# A minibinder for a DUF6922 domain, round by round

The target is a DUF6922 domain-containing protein from Candidatus Woesebacteria bacterium.

Target sequence: MSSLPLYFKKLFWDIDFSTLEKDKNKEFIIERVLEFGDVCDFEDLKKLYSLEDIKNVLKNSRNLSFKSANFYALILKVPRKEVLCLRKPLIQRQDRF

Starting binder sequence: MSYEELAYRLFKIYHAAESGGMSPEELERAKRLVREVMKRTDDPNMLDFLDLVEEAIEEELRQ

The predicted pose of the binder on its target:
Amino acid sequence: MSSLPLYFKKLFWDIDFSTLEKDKNKEFIIERVLEFGDVCDFEDLKKLYSLEDIKNVLKNSRNLSFKSANFYALILKVPRKEVLCLRKPLIQRQDRF
Amino acid sequence: MSYEELAYRLFKIYHAAESGGMSPEELERAKRLVREVMKRTDDPNMLDFLDLVEEAIEEELRQ
Repeated sequence: MSSLPLYFKKLFWDIDFSTLEKDKNKEFIIERVLEFGDVCDFEDLKKLYSLEDIKNVLKNSRNLSFKSANFYALILKVPRKEVLCLRKPLIQRQDRF
Repeated sequence: MSYEELAYRLFKIYHAAESGGMSPEELERAKRLVREVMKRTDDPNMLDFLDLVEEAIEEELRQ
């Protein structure tokens, strides 16, 4: 049984939601919510995980779009240079989606 | 409105603009909000984010 809010199921369209475990799949769950979730999903994420855990995933993820990484660096007050997804060369700014 | 509340509102606009869920009138109002916030902030992280939101709005308006 998933220990996650059922509301999150929409974000995990590509797997069996019942197989997700809060502690075993922490990084995957956090990444999926940061990339595809809305404001309500992020508020629920903060109830499940510490801010430190969320920041660590933000910093070390290689799977976030520039859009999501930029927004959460702003919200979580993480310096952009500490976020791997934001340290990419800027020579392709027109491809920021 | 607090800074965090403003950032969340802009994020919702960004998602809505990208999904095609906004009318041209809503897009024009959102663009005006973005421009007003740009005038009122000197935070480089917010300015970078506002640029992303504005580009999404303008891309949708070009359709």

Every structure and every outcome below comes from a computer model's prediction, not from a measurement.

## Round 1: D48A and E55A

This round makes two changes to the starting binder, D48A and E55A. The doubly changed form of the binder is predicted to grip the target more tightly, and it becomes the current lead. Both positions lie on the binder's third helix. The start has no dependable predicted placement on the target, so there are no old contacts to compare. In the new model, Ala48 rests against the target's Arg80, while Ala55 has no lasting contact. A small residue at 48 may let the helix sit close, but the two changes arrive together and their shares can't be separated.

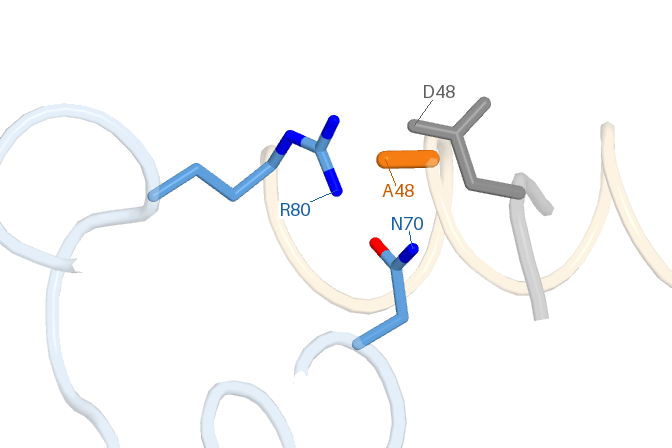
Close-up of D48A, with the old side chain in gray, the new one in orange, and the target's Asn70 and Arg80 in blue. In every panel, a dashed line is a polar contact in that particular model; the text goes by what most predictions agree on, which may be fewer bonds.

## Round 2: E4D and Y14R

Two changes on the binder's first helix come next, E4D and Y14R. What happens to binding with this pair is that it is predicted to go down, so the current lead stands. In the lead, Glu4 lightly touches the target's Lys46 and Ile75, and Tyr14 lies against the target's Lys67. With both changes, the model no longer settles on a reliable placement. A likely reason is charge: Arg14 would bring a positive group towards a lysine, where tyrosine offers a neutral ring. E4D keeps its negative charge and only shortens the side chain, but its part is not tested separately.

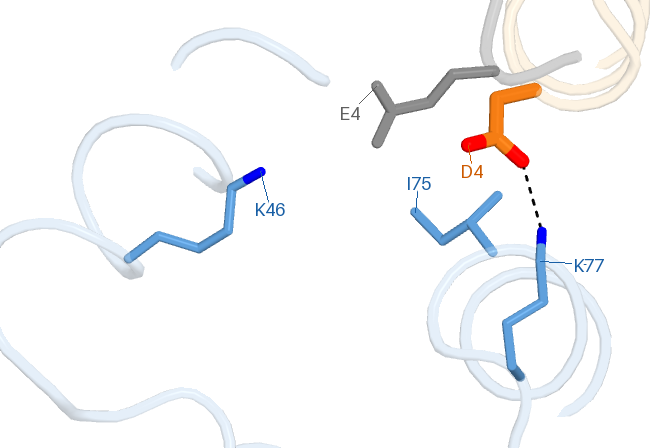
Close-up of E4D, with the target's Lys46, Ile75 and Lys77.

## Round 3: Y3W and N45H

The changes are Y3W on the first helix and N45H at the start of the third. The paired substitution is predicted to reduce affinity for the target by a large margin, and neither change is kept. In the lead, Tyr3 makes only slight contact with the target's Leu74. Asn45 does much more: its side chain hydrogen-bonds to the target's backbone at Ala73 and Val78, and it also lies against Leu74. The variant has no trustworthy placement. Histidine is larger than asparagine and may not fit the same spot, though Y3W could also contribute.

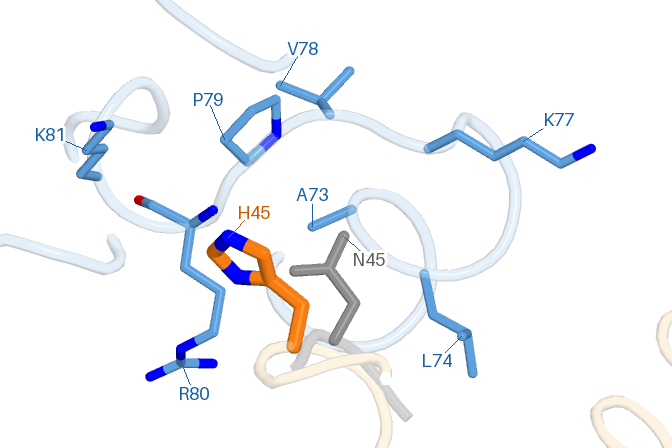
Close-up of N45H, the variant laid onto the earlier design's pose, with the target's Ala73, Leu74, Lys77, Val78, Pro79, Arg80 and Lys81.

## Round 4: N45W

Here N45W is tried alone. The N45W form of the binder is predicted to grip the target far less tightly, and the lead keeps Asn45. With a single change, the result belongs to this position. Asn45 holds the target's backbone at Ala73 and Val78 through its side chain and touches Leu74; with Trp45, no dependable placement remains. Tryptophan is much bulkier and lacks asparagine's amide, so it probably can neither fit the space nor replace both hydrogen bonds.

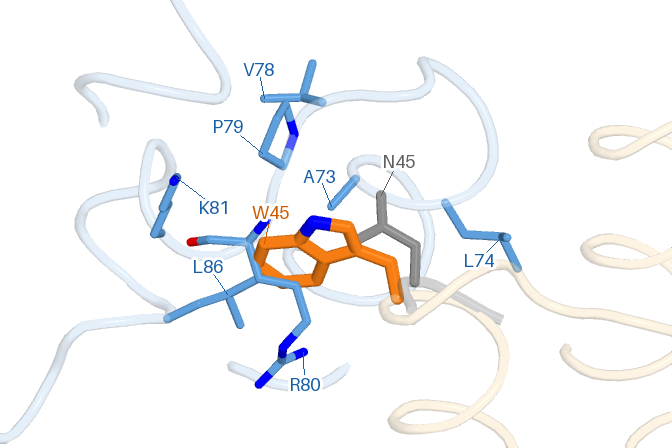
Close-up of N45W, the variant laid onto the earlier design's pose, with the target's Ala73, Leu74, Val78, Pro79, Arg80, Lys81 and Leu86.

## Round 5: L52G

The single change is L52G, on the third helix. What happens to binding with L52G is that it is predicted to go up, and the change is carried forward. On the face of it this is surprising. Leu52 lies against the target's Phe66 and Asn70, whereas Gly52 only brushes Asn70. Elsewhere, the binder's Phe11 gains contact with the target's Ser68, and Glu18 now rests on Lys67 but loses its salt bridge to it. Ala7 also loses its contact with Leu74. These contacts do not explain the gain. They show only that a large side chain at 52 is not required.

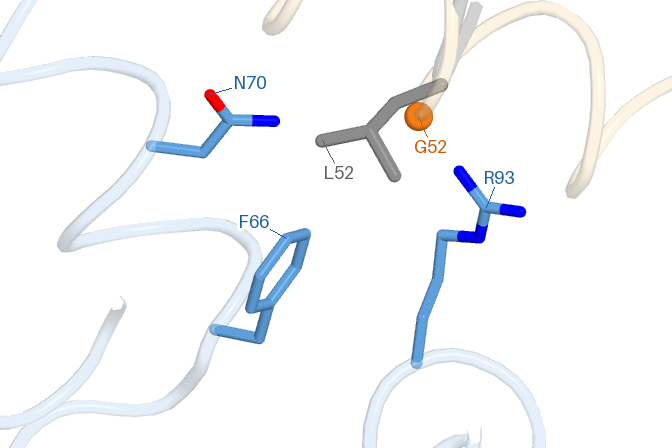
Close-up of L52G, with the target's Phe66, Asn70 and Arg93.

## Round 6: F11K and E59W

The changes are F11K on the first helix and E59W near the end of the third. The paired substitution is predicted to reduce affinity for the target greatly, and the lead is unchanged. Phe11 sits against the target's Lys67, Ser68 and Phe71, while Glu59 has no lasting contact. The variant loses any reliable placement. Lys11 would put a positive charge beside the target's own Lys67 and give up an aromatic surface near Phe71, which plausibly hurts. E59W may matter too.

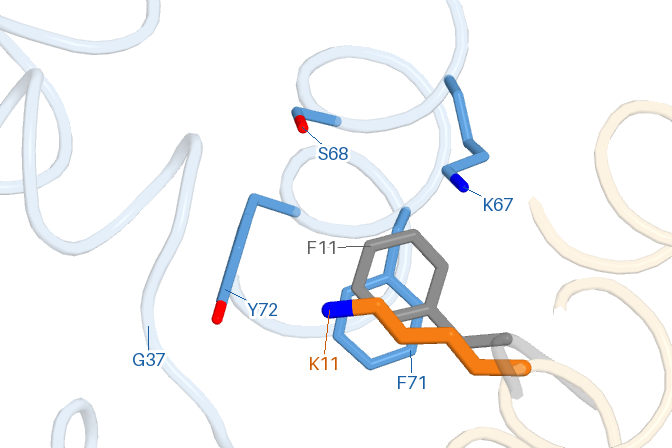
Close-up of F11K, with the target's Gly37, Lys67, Ser68, Phe71 and Tyr72.

## Round 7: N45Y and G52D

This round combines N45Y and G52D, both on the third helix. The doubly changed form of the binder is predicted to grip the target less tightly, so Asn45 and Gly52 stay. This time the model does place the variant, but in a shifted pose. Tyr45 lies against the target's Phe66, Asn70, Arg80 and Leu90, and its backbone hydrogen-bonds to Asn70. Gone are the side-chain hydrogen bonds to the backbone of Ala73 and Val78. Asp52 reaches Lys67, but Phe11 and Glu18 lose their contacts with that lysine. Tyrosine's size may force the shift, though G52D could share in it.

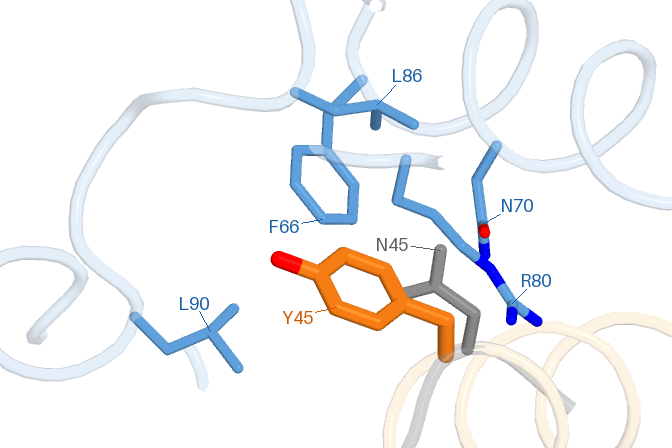
Close-up of N45Y, the old binder laid onto the new pose, with the target's Phe66, Asn70, Arg80, Leu86 and Leu90.

## Round 8: F11V and E18A

Two first-helix changes are paired, F11V and E18A. What happens to binding with this pair is that it is predicted to go down sharply, and the lead remains as it was. Phe11 covers the target's Lys67, Ser68 and Phe71; Glu18 also lies on Lys67. The variant has no dependable placement. Both changes shorten side chains that meet the same lysine, and E18A also removes a negative charge near it, so lost contact is a fair inference. Which change costs more is unknown.

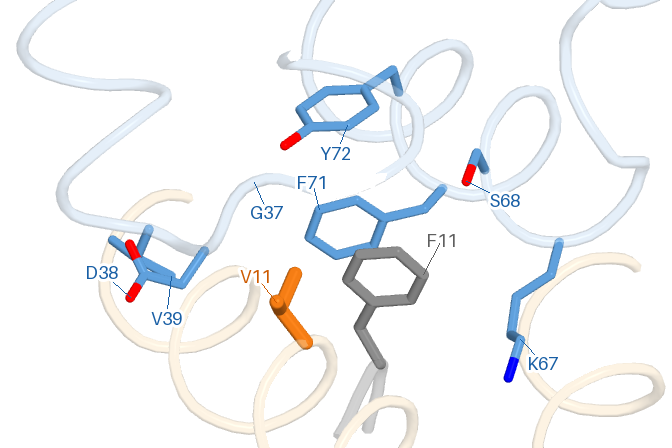
Close-up of F11V, with the target's Gly37, Asp38, Val39, Lys67, Ser68, Phe71 and Tyr72.

## Round 9: A56L and E59W

The changes are A56L and E59W, both late in the third helix. The paired substitution is predicted to reduce affinity for the target by a wide margin, and neither is adopted. Neither Ala56 nor Glu59 has a lasting contact with the target in the lead, yet the variant has no reliable placement. The contacts don't explain this result.

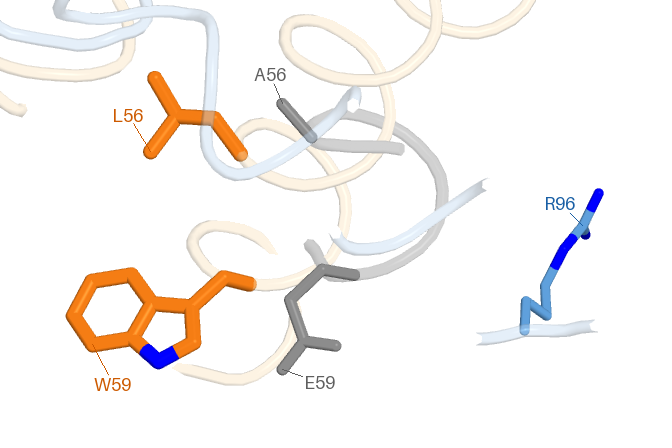
Close-up of A56L and E59W, with the target's Arg96.

## Round 10: F49E and E59Y

Now F49E and E59Y are tried, again on the third helix. The doubly changed form of the binder is predicted to grip the target far less tightly, and Phe49 and Glu59 stay. Phe49 lies against the target's Asn70, Phe71 and Leu74, while Glu59 touches nothing for long. The variant can't be placed with confidence. A charged glutamate is a poor match for the greasy surface of Phe71 and Leu74, which probably accounts for at least part of the loss.

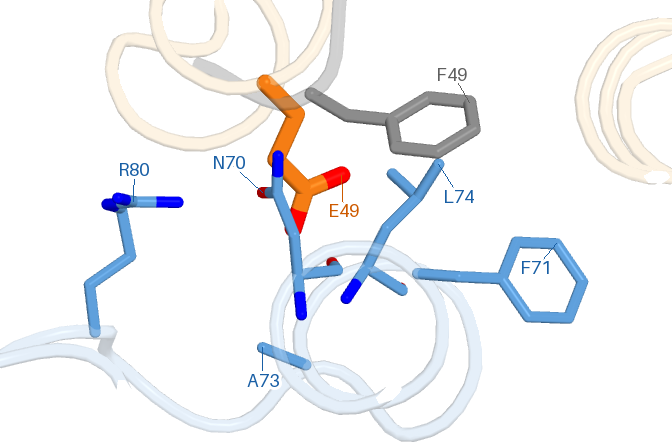
Close-up of F49E, the variant laid onto the earlier design's pose, with the target's Asn70, Phe71, Ala73, Leu74 and Arg80.

## Round 11: H15N and P44E

The changes are H15N on the first helix and P44E at the start of the third. What happens to binding with this pair is that it is predicted to go up, and both changes join the current lead. His15 makes only slight contact with the target's Lys67; Asn15 hydrogen-bonds to it and lies against it. The binder's Glu18 also regains its salt bridge to Lys67. Position 44 has no lasting contact before or after. The better-held lysine is a plausible reason, but P44E is not ruled out as a contributor.

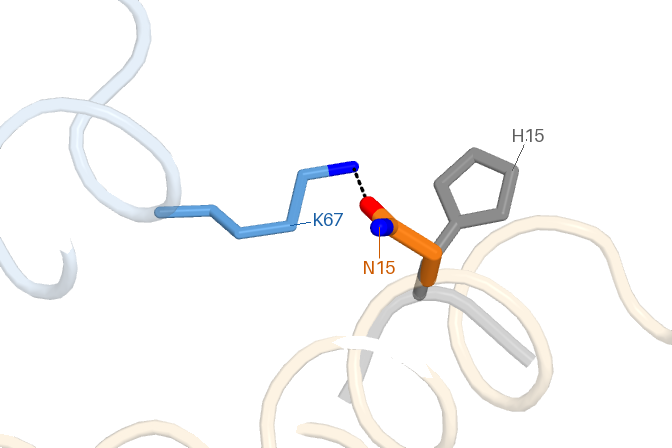
Close-up of H15N, with the target's Lys67.

## Round 12: M46L and A48V

Two third-helix changes follow, M46L and A48V. The paired substitution is predicted to reduce affinity for the target severely, and the lead keeps Met46 and Ala48. Leu46 still lies against the target's Leu74, as Met46 does, and Val48 still meets Arg80. But the backbone hydrogen bond from position 48 to Asn70 disappears, as does Asn45's bond to the backbone of Ala73. Valine's extra bulk may hold the helix slightly away, though M46L is not cleared.

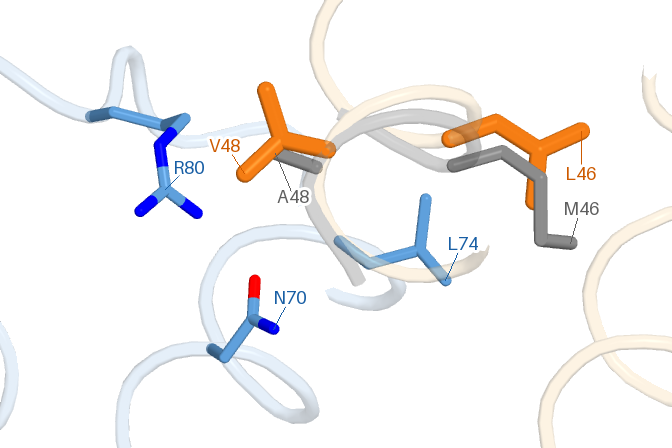
Close-up of M46L and A48V, with the target's Asn70, Leu74 and Arg80.

## Round 13: A7S and F11L

The changes are A7S and F11L, both on the first helix. The doubly changed form of the binder is predicted to grip the target more tightly, and both changes are carried forward. Ser7 keeps the same light touch on the target's Phe71, Leu74 and Ile75 that Ala7 has. Leu11 still covers Lys67 and Phe71 but gives up Ser68. Leucine stays greasy with less bulk, which may suit this spot, but the contacts alone don't show where the gain comes from.

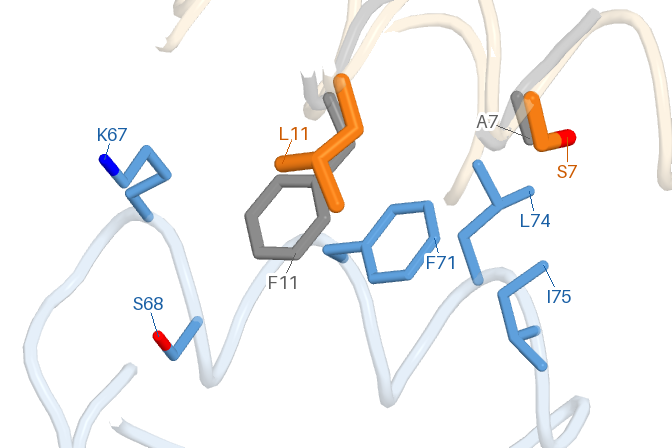
Close-up of A7S and F11L, with the target's Lys67, Ser68, Phe71, Leu74 and Ile75.

## Round 14: Y8G and E18F

This round tries Y8G and E18F on the first helix. What happens to binding with this pair is that it is predicted to drop steeply, so the lead stands. Tyr8 lies against the target's Val39 and Phe71, and Glu18 both touches Lys67 and forms a salt bridge with it. The variant has no dependable placement. Glycine removes the whole aromatic side chain, and phenylalanine can't pair its charge with a lysine; either loss could matter.

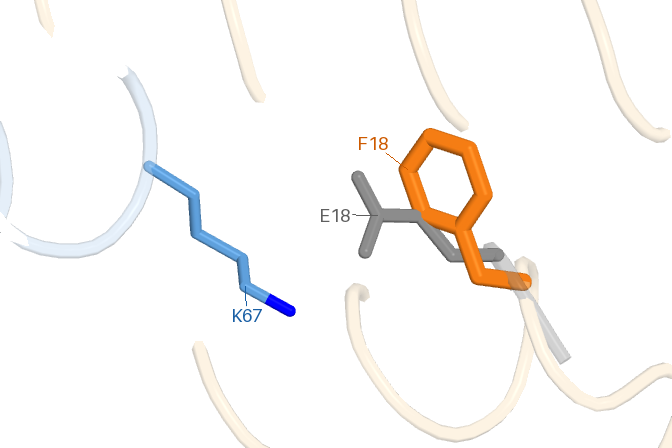
Close-up of E18F, the variant laid onto the earlier design's pose, with the target's Lys67.

## Round 15: N45Q and D51E

The changes are N45Q and D51E, on the third helix. The paired substitution is predicted to reduce affinity for the target strongly, and neither is kept. Gln45 retains the side-chain hydrogen bonds to the target's backbone at Ala73 and Val78, but loses asparagine's contact with Leu74 and Arg80. Position 51 has no lasting contact either way. The longer side chain probably fits less snugly, although so large a drop is not fully explained.

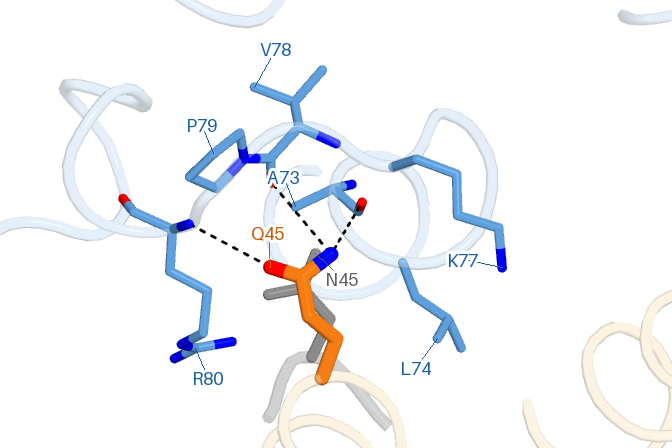
Close-up of N45Q, with the target's Ala73, Leu74, Lys77, Val78, Pro79 and Arg80.

## Round 16: S7A and P24R

The changes are S7A on the first helix and P24R on the second. The doubly changed form of the binder is predicted to grip the target about as tightly, and the lead is left unchanged. Ala7 makes the same light contacts with the target's Phe71, Leu74 and Ile75 as Ser7, and position 24 has no lasting contact with either residue. Little changes at the interface, which fits the result.

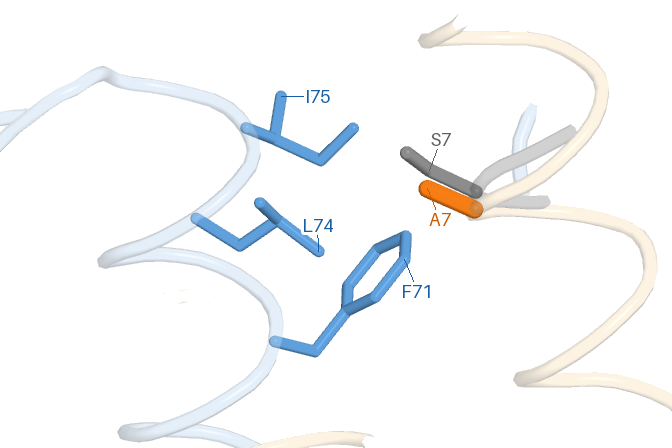
Close-up of S7A, with the target's Phe71, Leu74 and Ile75.

## The final design

The overall best is the lead from Round 13, carrying A7S, F11L, H15N, P44E, D48A, L52G and E55A. It is predicted to bind far better than the start, with a confidently modelled interface.

Final binder sequence: MSYEELSYRLLKIYNAAESGGMSPEELERAKRLVREVMKRTDDENMLAFLDGVEAAIEEELRQ

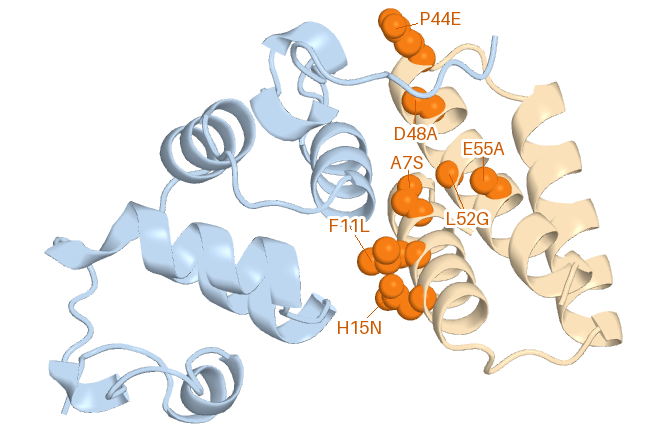
The whole final complex, with the target in pale blue, the binder in pale orange, and the side chains that differ from the start as orange spheres.

## What this target wants from a binder

The predictions favor a binder that meets the target with two helices. On the third, position 45 is the clearest requirement: asparagine holds the target's backbone at Ala73 and Val78 while touching Leu74 and Arg80. Tryptophan alone fails badly there, and histidine, tyrosine and glutamine all do worse in combination with other changes. Nearby, the predictions favor greasy side chains at 46 and 49, facing Leu74 and, for Phe49, Phe71 as well. They also favor a small alanine at 48, beside Arg80 and Asn70.

The first helix works around the target's Lys67 and Phe71. An aromatic residue suits position 8, a leucine or phenylalanine position 11, and a tyrosine position 14. Asn15 and Glu18 add polar and charged contacts to Lys67. The things to avoid are positive charge near that lysine, a negative charge at 49, and added bulk at 45 or 48. Most of these lessons rest on paired changes, so they are leanings rather than proofs.

Contact isn't everything. Replacing Leu52 with glycine is predicted to help despite losing contact, and changes at 56 and 59, away from the target, accompany large predicted losses that the contacts don't explain.